The target is a Rad60/SUMO-like domain-containing protein from the yeast Kwoniella, a relative of the small ubiquitin-like modifiers; the sequence below may be only one domain of it. The binder is an antibody Fv, one heavy and one light variable domain, with each chain numbered sequentially.

Target sequence: MSASDSDSEPELLIEIQPTDGKAQMPFKVLPTTKFSKIFTAYEDRLNVDKGSYKYMYNGARIHRDGDSTPKMSEFKIGRQYVVEANLEQLGG

Starting binder, heavy then light: VH: EVQLVESGAEVKKPGSSVKVSCKASGGSISSYGFSWVRQAPGQGLEWMGGILPISGTTNYAQKFQGRVTITADRSTSTVYMELSGLRSEDTAVYYCARDNNPFSYIAFDLWGRGTLVTVSS VL: QSVLTQPPSASGTPGQRVTISCSGSSSILNISIFYWYQQLPGTAPKLLIYRNDERPSGVPDRFSGSKSGTSASLAISGLRSEDEADYYCATWDDSLFAVVFGGGTKLTVL

This is the structural model for those sequences.
């Protein structure tokens, strides 16, 4: 009953798609949810070091620790977006 | 002051079920993830499972698969844990624990005071 | 397979520095993020260290966390009698698809 569920709450889908071969992961989010919470949850599920990824949408960086939300990036409810997780190549 | 208020202590017979509630004060539970963690007398902490109320997603530790059910009621801001087929080794304090990230049930920044469940033989 | 191993006890005197180790099994791939909890006698656990080295609001800066590979360390400097508690490390174990806790370390302040 996917149509009934989507009618009861605003939702949009953000898929985190890594470029390093790790698992992609979809998130059902509210437009007001901070991206930092999405990225933190992704990183915790993969158990990766803080700062492992740079997040990109349409060639623009979404800062991992910022306060930006999908609403501020004009993501619309009822749509699906892909945010790319690029491995940071900063030397240890 | 934000709190997780758990239901009271219970004494149960072997083979029965228990359902523990955890009422969150201070806002929508959809802003958080929740887990249940138990602690047998004199023992360490044991994760039982978690729920993300925003999506309804649940995950249970393998040890409890088939015996535990975790649910959330957003209208009353309450999370529940039901454990069936109780045995004496299920005697423990059962904690609800909150994650400040609605997509995670891993890092617990707020805990209930615990619910003692005693399974008497 | 052992998941997280902590020493069962640790001790120190007031004012000293104490460390508590948490060793992950080498068979657990990608252990990188650790959490620490303090449990005072008769109370619920409290988050002490978030994601390896961050202190939640209200946690004194004499508590610090660090990690090296699949191991983590909690350090308590300026030890006080109120630090006498059980300390647990935790992580997400992807092979078990579960949160796992270390066995706990009972800290005694002499």
């Amino acid at each position: 009953m996917s149509a009934s569920d989507s009618d009861s709450e605003p939702e949009l889908l953000i898929e985190i798609q890594p470029t390093d071969g790790k698992a992609q992961m979809p998130f059902k989010v509210l437009p007001t949810t901070k991206f930092s919470k999405i990225f933190t949850a992704y990183e915790d599920r993969l158990n990766v070091d803080k700062g492992s990824y740079k997040y990109m949408y349409n060639g623009a960086r979404i800062h991992r620790d910022g306060d930006s939300t999908p609403k501020m990036s004009e993501f619309k409810i009822g749509r699906q977006y892909v945010v790319e997780a690029n491995l940071e190549q900063l030397g240890g | 002051e934000v709190q997780l208020v758990e239901s009271g202590a219970e004494v149960k017979k072997p083979g029965s079920s228990v359902k523990v509630s955890c009422k969150a004060s201070g806002g929508s539970i959809s802003s958080y993830g929740f887990s249940w963690v138990r602690q047998a007398p004199g023992q360490g902490l044991e994760w039982m499972g978690g729920i993300l109320p925003i999506s309804g997603t649940t995950n249970y530790a393998q040890k409890f698969q088939g015996r535990v059910t975790i649910t959330a009621d957003r209208s009353t801001s309450t999370v529940y844990m039901e454990l069936s087929g109780l045995r004496s080794e299920d005697t423990a304090v059962y904690y609800c624990a909150r994650d400040n990230n609605p997509f995670s049930y891993i890092a617990f920044d707020l805990w209930g005071r615990g619910t003692l469940v005693t399974v008497s033989s | 397979q052992s998941v997280l191993t902590q020493p069962p006890s640790a001790s120190g005197t007031p004012g000293q520095r104490v460390t508590i180790s948490c060793s992950g099994s080498s068979s657990i791939l990608n252990i990188s993020i650790f959490y620490w909890y303090q449990q005072l006698p008769g109370t619920a656990p409290k988050l002490l260290i978030y994601r390896n080295d961050e202190r939640p609001s209200g946690v004194p800066d004499r508590f610090s966390g660090s990690k090296s590979g699949t191991s983590a360390s909690l350090a308590i400097s300026g030890l006080r009698s109120e630090d006498e508690a059980d300390y647990y490390c935790a992580t997400w174990d992807d092979s078990l698809f579960a949160v796992v806790f270390g066995g706990g370390t009972k800290l005694t302040v002499l």

The structures and binding effects described here are all computed predictions, not laboratory measurements.

The site runs along one face of the target. It begins with a strand, Phe27 to Val29, passes the loop residue Thr33, follows a helix from Lys37 to Leu46, and ends in a loop from Asn47 to Lys50, with Arg64 nearby. Greasy side chains cluster near the strand, while the helix and final loop mix positive and negative charges. In the starting model, the heavy chain covers the strand and the start of the helix, and the light chain covers the helix's end and the loop.

## Heavy Asn100 and light Asp94

This variant puts aspartate in place of heavy Asn100 and serine in place of light Asp94. Predicted binding is improved, so both replacements are carried forward. Heavy residue 100 keeps its backbone hydrogen bond to target Lys37, and Ser94 still only grazes Arg45, now with Leu46 as well. A negative charge near Lys37 plausibly helps, but the two changes are not separated.

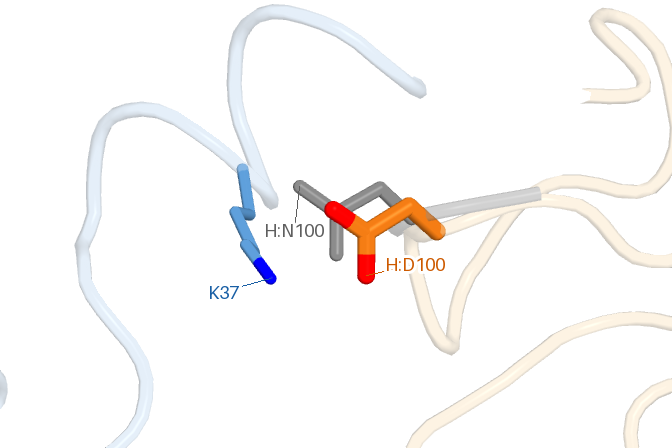
Aspartate in place of heavy Asn100, near target Lys37, with the old side chain in gray, the new one in orange and target residues in blue. Here and below, any dashes link polar atoms that lie close in one sampled model; a bond that most other predictions lack is treated as absent in the text.

## Light Tyr50 and Arg51

Here arginine takes the place of light Tyr50 and lysine the place of light Arg51. The predicted effect is strongly negative, and the current lead stands. Lys51 keeps the salt bridge to target Asp44 but loses Arg51's contact with Thr40, while Arg50 makes no lasting contact. The whole pose moves, and light Asn30 and Ser32 lose their backbone hydrogen bonds to Asn47. Positive charge at 51 seems insufficient by itself, though either replacement could be to blame.

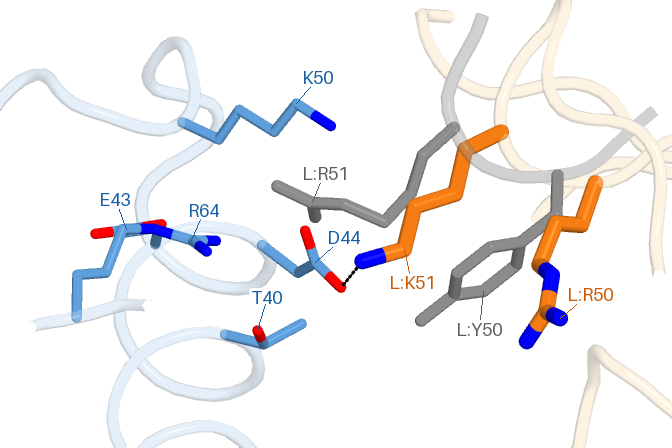
Lysine in place of light Arg51 and arginine in place of light Tyr50, with target Thr40, Glu43, Asp44, Lys50 and Arg64.

## Light Asn30, Tyr50 and Arg51

Three light-chain replacements come together: tyrosine for Asn30, serine for Tyr50 and histidine for Arg51. Predicted affinity is far lower, and none is kept. The model settles on no reliable pose, so new contacts can't be read. In the current lead, Asn30 makes a backbone hydrogen bond to target Asn47, and Arg51 pairs with Asp44. Histidine is shorter and usually carries less positive charge, which may weaken that pairing.

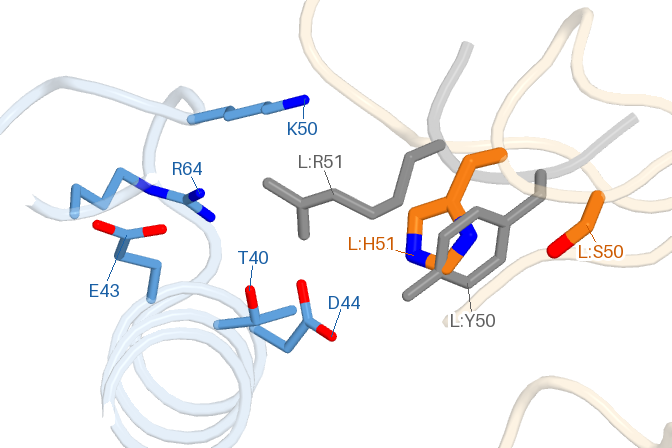
Histidine in place of light Arg51 and serine in place of light Tyr50, with target Thr40, Glu43, Asp44, Lys50 and Arg64.

## Light Ile31 and Ser32

Leucine replaces light Ile31, and glycine replaces light Ser32. The modelled interface deteriorates, and the current lead is unchanged. Ser32 had a backbone hydrogen bond to target Asn47, a side-chain hydrogen bond to Asp49 and contact with Val48; Gly32 merely brushes Asn47. Neighboring hydrogen bonds from light Ile33 and Thr91 to Asn47 vanish too. Glycine's lack of a side chain probably matters, although Leu31 also loses its slight contact with Asn47.

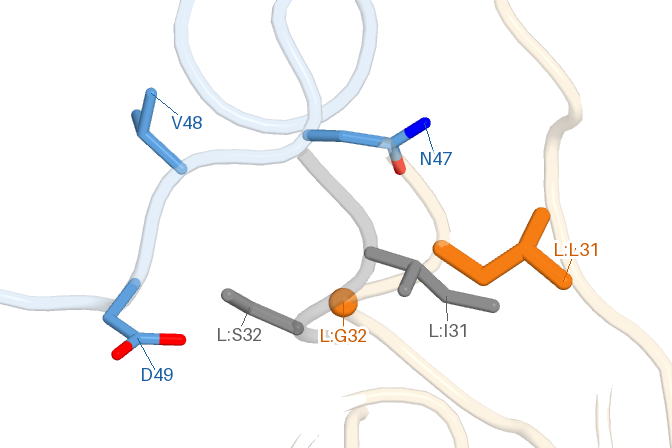
Glycine in place of light Ser32 and leucine in place of light Ile31, with target Asn47, Val48 and Asp49.

## Light Trp92 and Phe97

This variant has phenylalanine in place of light Trp92 and glutamate in place of light Phe97. Predicted binding is improved, and both replacements join the current lead. Phe92 gives up tryptophan's hydrogen bond to the backbone of target Arg45, yet still lies against Arg45 and keeps its own backbone hydrogen bond to Asn47. Glu97 lightly touches Arg45, where opposite charge may help. Heavy Ile106 also gains contact with Arg45, so credit remains shared.

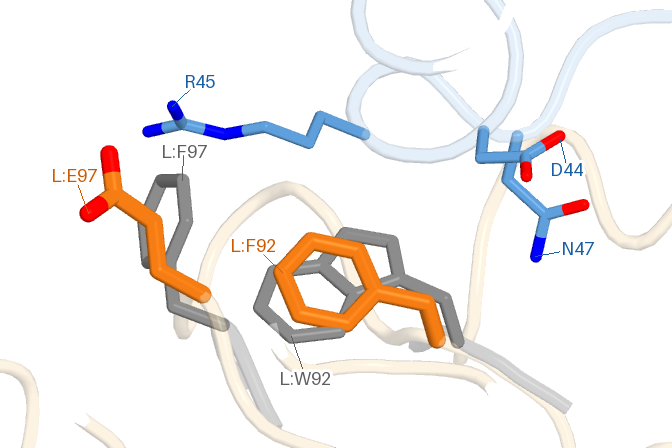
Phenylalanine in place of light Trp92 and glutamate in place of light Phe97, with target Asp44, Arg45 and Asn47.

## Heavy Phe103 and light Ile31

Arginine goes in place of heavy Phe103, with leucine again in place of light Ile31. The pair is predicted to be severely damaging, and neither is kept. Phe103 sits among target Phe27, Val29, Thr33, Lys37 and Ile38; with arginine there, the model finds no dependable pose. A likely reason is that a positive charge suits neither this largely greasy pocket nor nearby Lys37.

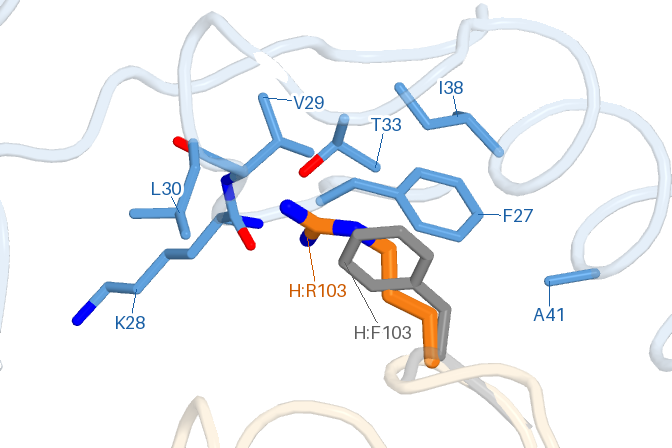
Arginine in place of heavy Phe103, laid onto the earlier design's pose, with target Phe27, Val29, Thr33 and Ile38 among the residues drawn.

## Light Tyr35 and Ser94

Histidine stands in for light Tyr35, and aspartate returns in place of light Ser94. Predicted affinity is lower, and the current lead stays. Tyr35's hydrogen bond to target Asp44 disappears, with no lasting contact from His35. Asp94 retains only faint contact with Arg45 and Leu46, where Ser94 had hydrogen bonds to their backbones. The lost polar contacts offer a reasonable explanation, but not a way to divide the blame.

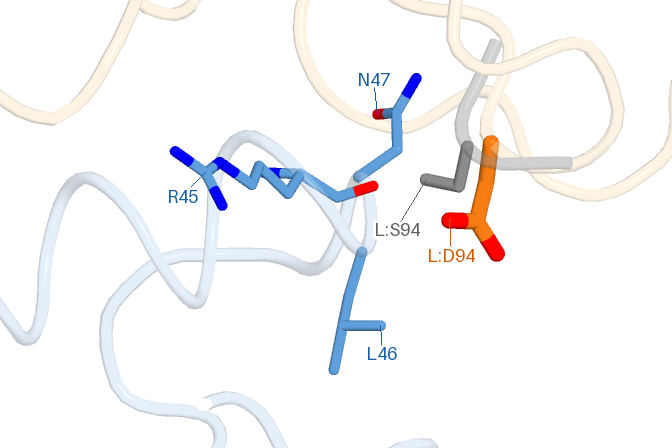
Aspartate in place of light Ser94, with target Arg45, Leu46 and Asn47.

## Heavy Asp100 and light Tyr35

Now proline replaces heavy Asp100 and aspartate replaces light Tyr35. The predicted effect is strongly negative, and both are dropped. No trustworthy pose emerges. Before the change, heavy Asp100 made a backbone hydrogen bond to target Lys37, and light Tyr35 a hydrogen bond to Asp44. An aspartate at light 35 would place negative charge near the target's own Asp44, a probable source of repulsion.

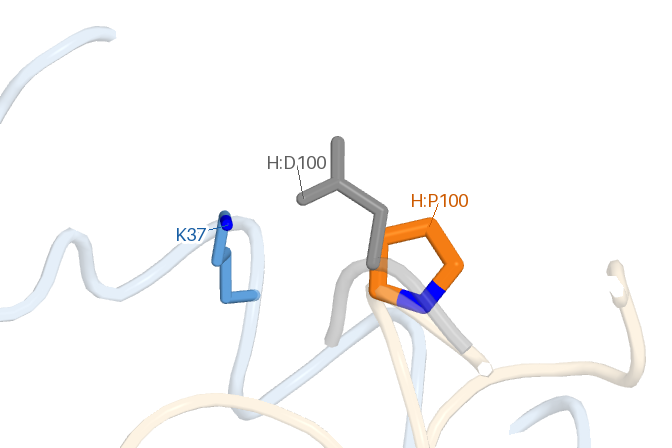
Proline in place of heavy Asp100, laid onto the earlier design's pose, with target Lys37.

## Light Asn30 and Arg51

Leucine in place of light Asn30 is combined with histidine in place of light Arg51. Predicted binding is greatly reduced, leaving the current lead as it was. Arg51 had been busy, with salt bridges to target Glu43 and Asp44 and a backbone hydrogen bond to Lys50. The variant has no reliable pose to compare. Weaker positive charge at 51 may again be costly, but Leu30 also removes a polar side chain near Asn47.

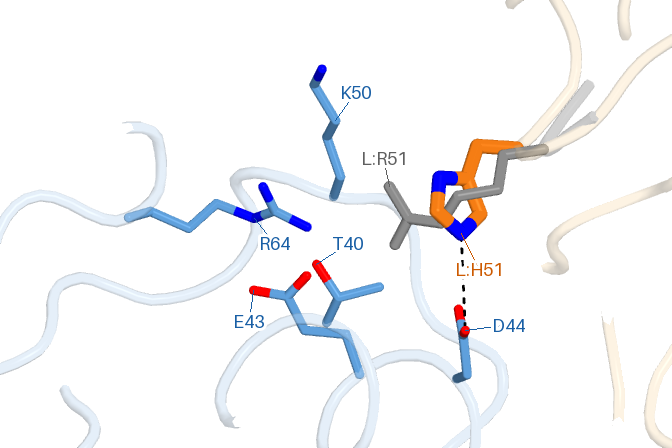
Histidine in place of light Arg51, with target Thr40, Glu43, Asp44, Lys50 and Arg64.

## Light Tyr35 and Tyr50

Two light-chain tyrosines change: serine replaces Tyr35, and asparagine replaces Tyr50. The modelled interface deteriorates badly, and neither replacement survives. Tyr35 had a hydrogen bond to target Asp44, while Tyr50 only skimmed Thr40 and Asp44. Serine is polar but much smaller, so it may not reach Asp44. With the pose unresolved, that remains a guess.

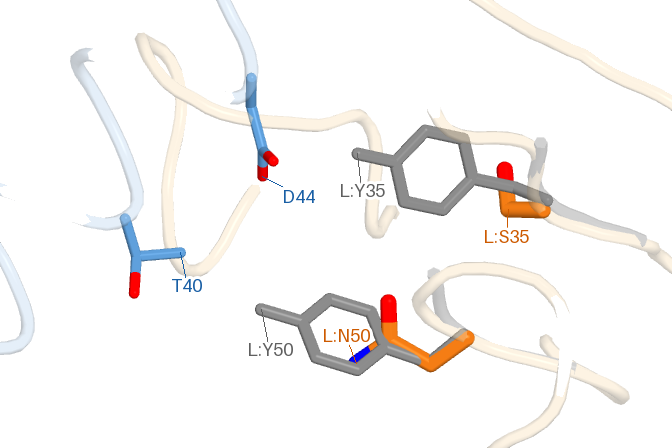
Serine in place of light Tyr35 and asparagine in place of light Tyr50, laid onto the earlier design's pose, with target Thr40 and Asp44.

## Heavy Ile54 and light Phe92

Valine replaces both heavy Ile54 and light Phe92. Predicted affinity is much lower, and the current lead holds. Val92 still touches target Arg45 and keeps the backbone hydrogen bond to Asn47, while Val54 loses a faint contact with Glu11 and Lys28. Light Ile33 and Arg51 also lose contacts with Lys50. Losing the aromatic ring at 92 may matter, but these contacts do not fully explain so large a drop.

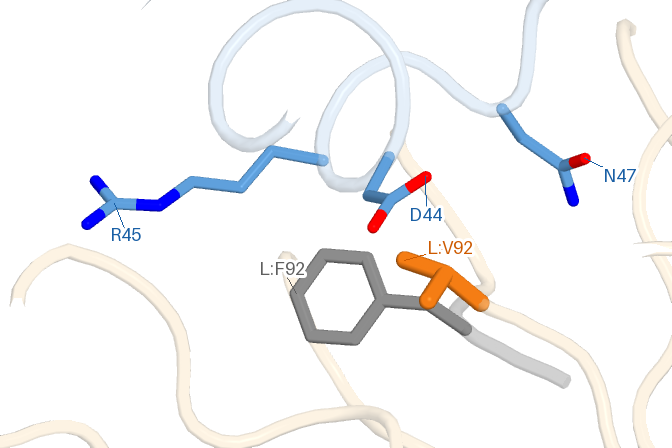
Valine in place of light Phe92, with target Asp44, Arg45 and Asn47.

## Heavy Ser31, heavy Ser55 and light Leu29

This variant combines aspartate for heavy Ser31, tyrosine for heavy Ser55 and lysine for light Leu29. The trio is predicted to be advantageous, and all three are carried forward. Ser55 touched nothing steadily; Tyr55 lies against target Lys28 and hydrogen-bonds to its backbone. That larger, polar aromatic side chain is the likeliest contributor, since Asp31 and Lys29 make no lasting contact, but it was not tested alone.

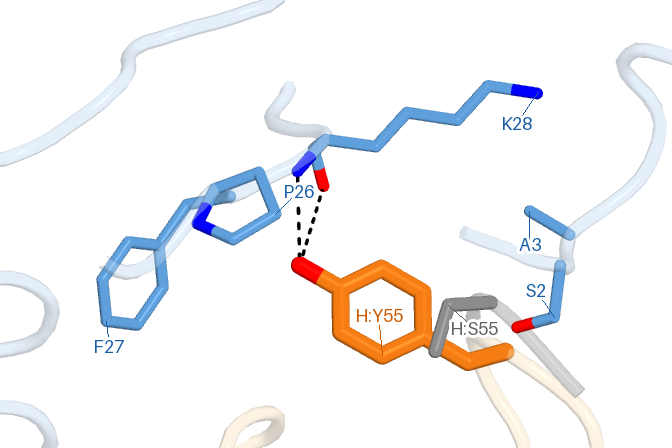
Tyrosine in place of heavy Ser55, with target Phe27 and Lys28 among the residues drawn.

## Heavy Gly56, heavy Asn101 and light Asp53

Leucine replaces heavy Gly56, tyrosine replaces heavy Asn101, and proline replaces light Asp53. Predicted binding is sharply reduced, and none is kept. Asn101's side chain had hydrogen-bonded to the backbone of target Lys37; Tyr101 turns to Lys28, Val29 and Thr33 instead, and the pose shifts. Pro53 cannot keep Asp53's salt bridge to Lys50, because it has no charge. Either loss could contribute.

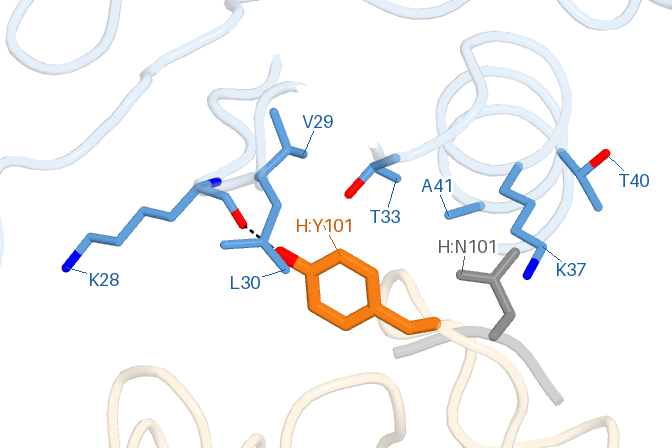
Tyrosine in place of heavy Asn101, with target Lys28, Val29, Thr33 and Lys37 among the residues drawn.

## Heavy Tyr55 and Asn101

Glutamine takes the place of both heavy Tyr55 and heavy Asn101. The predicted effect is negative, so the current lead remains. Gln55 preserves the contact with target Lys28 and the hydrogen bond to its backbone. Gln101, however, leaves Lys37 and only grazes Ala41 and Asp44. The longer side chain at 101 looks the likelier problem, though the test doesn't isolate it.

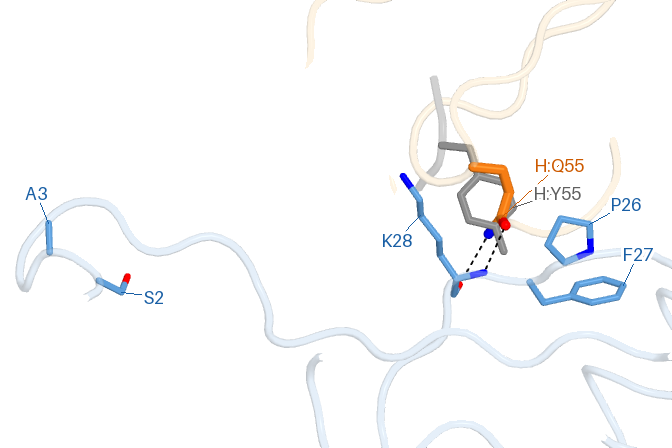
Glutamine in place of heavy Tyr55, with target Phe27 and Lys28 among the residues drawn.

## Light Ser32 and Phe92

Glutamine replaces light Ser32, and tyrosine replaces light Phe92. Predicted binding is essentially unchanged, and the current lead is retained. Gln32 keeps the backbone hydrogen bond to target Asn47 and contact with Val48 and Asp49, but loses the hydrogen bond to Asp49. Tyr92 preserves both of Phe92's contacts, consistent with an aromatic ring being suitable there.

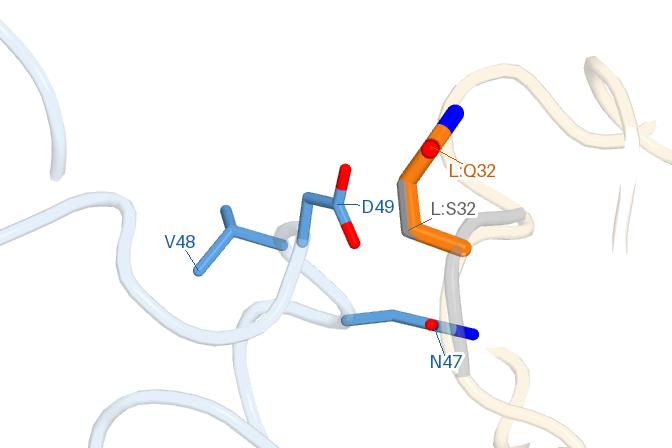
Glutamine in place of light Ser32, with target Asn47, Val48 and Asp49.

## Heavy Phe103 and light Ser32

Leucine replaces heavy Phe103, and asparagine replaces light Ser32. The pair is predicted to be tolerated, with no clear change, and the current lead stays. Leu103 still meets target Phe27, Val29 and Ile38, though not Thr33. Asn32 swaps the side-chain hydrogen bond to Asp49 for one to Asn47's backbone. Both replacements preserve much of the local chemistry: greasy at 103, polar at 32.

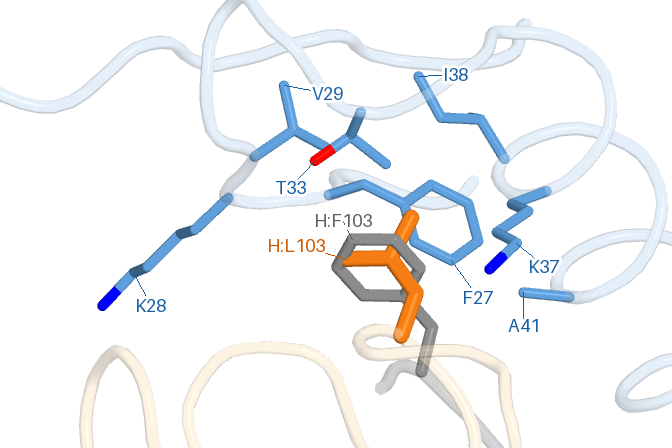
Leucine in place of heavy Phe103, with target Phe27, Val29, Thr33 and Ile38 among the residues drawn.

## The final design

The overall best is the variant that introduced heavy Asp31 and Tyr55 and light Lys29, built on heavy Asp100 and light Phe92, Ser94 and Glu97. Its predicted binding is far better than the starting design's, and its modelled pose is confident.

Final binder, heavy then light: VH: EVQLVESGAEVKKPGSSVKVSCKASGGSISDYGFSWVRQAPGQGLEWMGGILPIYGTTNYAQKFQGRVTITADRSTSTVYMELSGLRSEDTAVYYCARDDNPFSYIAFDLWGRGTLVTVSS VL: QSVLTQPPSASGTPGQRVTISCSGSSSIKNISIFYWYQQLPGTAPKLLIYRNDERPSGVPDRFSGSKSGTSASLAISGLRSEDEADYYCATFDSSLEAVVFGGGTKLTVL

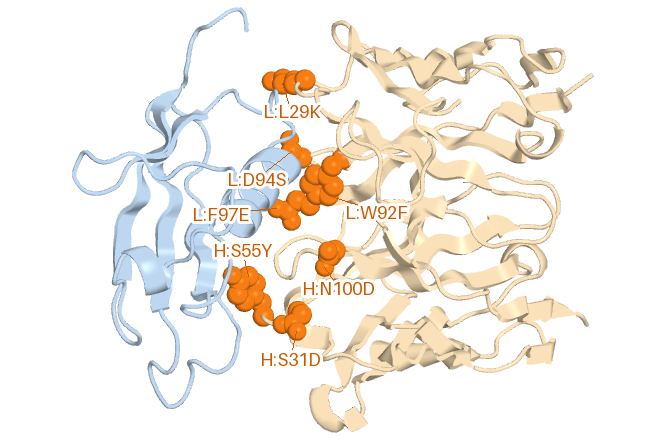
The whole final complex, with the target in pale blue, the binder in pale orange and the side chains that differ from the start as orange spheres.

## What this target wants from a binder

On the heavy chain, the predictions favor a greasy side chain at 103 against target Phe27, Val29 and Ile38: phenylalanine and leucine both serve, while arginine appears only in a failed pair. Asparagine at 101 suits Lys37 better than the tyrosine or glutamine combinations tried. Aspartate at 100 also fits there, and the final model shows it in a salt bridge with Lys37. Tyrosine at 55 adds a useful hold on Lys28.

On the light chain, Arg51 reaches the acidic pair Glu43 and Asp44, and every variant that replaces it is predicted to be much worse, always alongside other changes. Tyr35 is best left to hydrogen-bond with Asp44. Position 32 accepts serine, glutamine or asparagine beside Asn47 and Asp49, while glycine is suspect. Position 92 favors an aromatic ring against Arg45, and acidic Asp53 and Glu54 suit Lys50.

What to avoid, then, is positive charge in the greasy pocket, negative charge facing Asp44, and the loss of the light chain's polar grip on Asn47. Most replacements were tested in combination, so these are leanings in the predictions, not settled rules.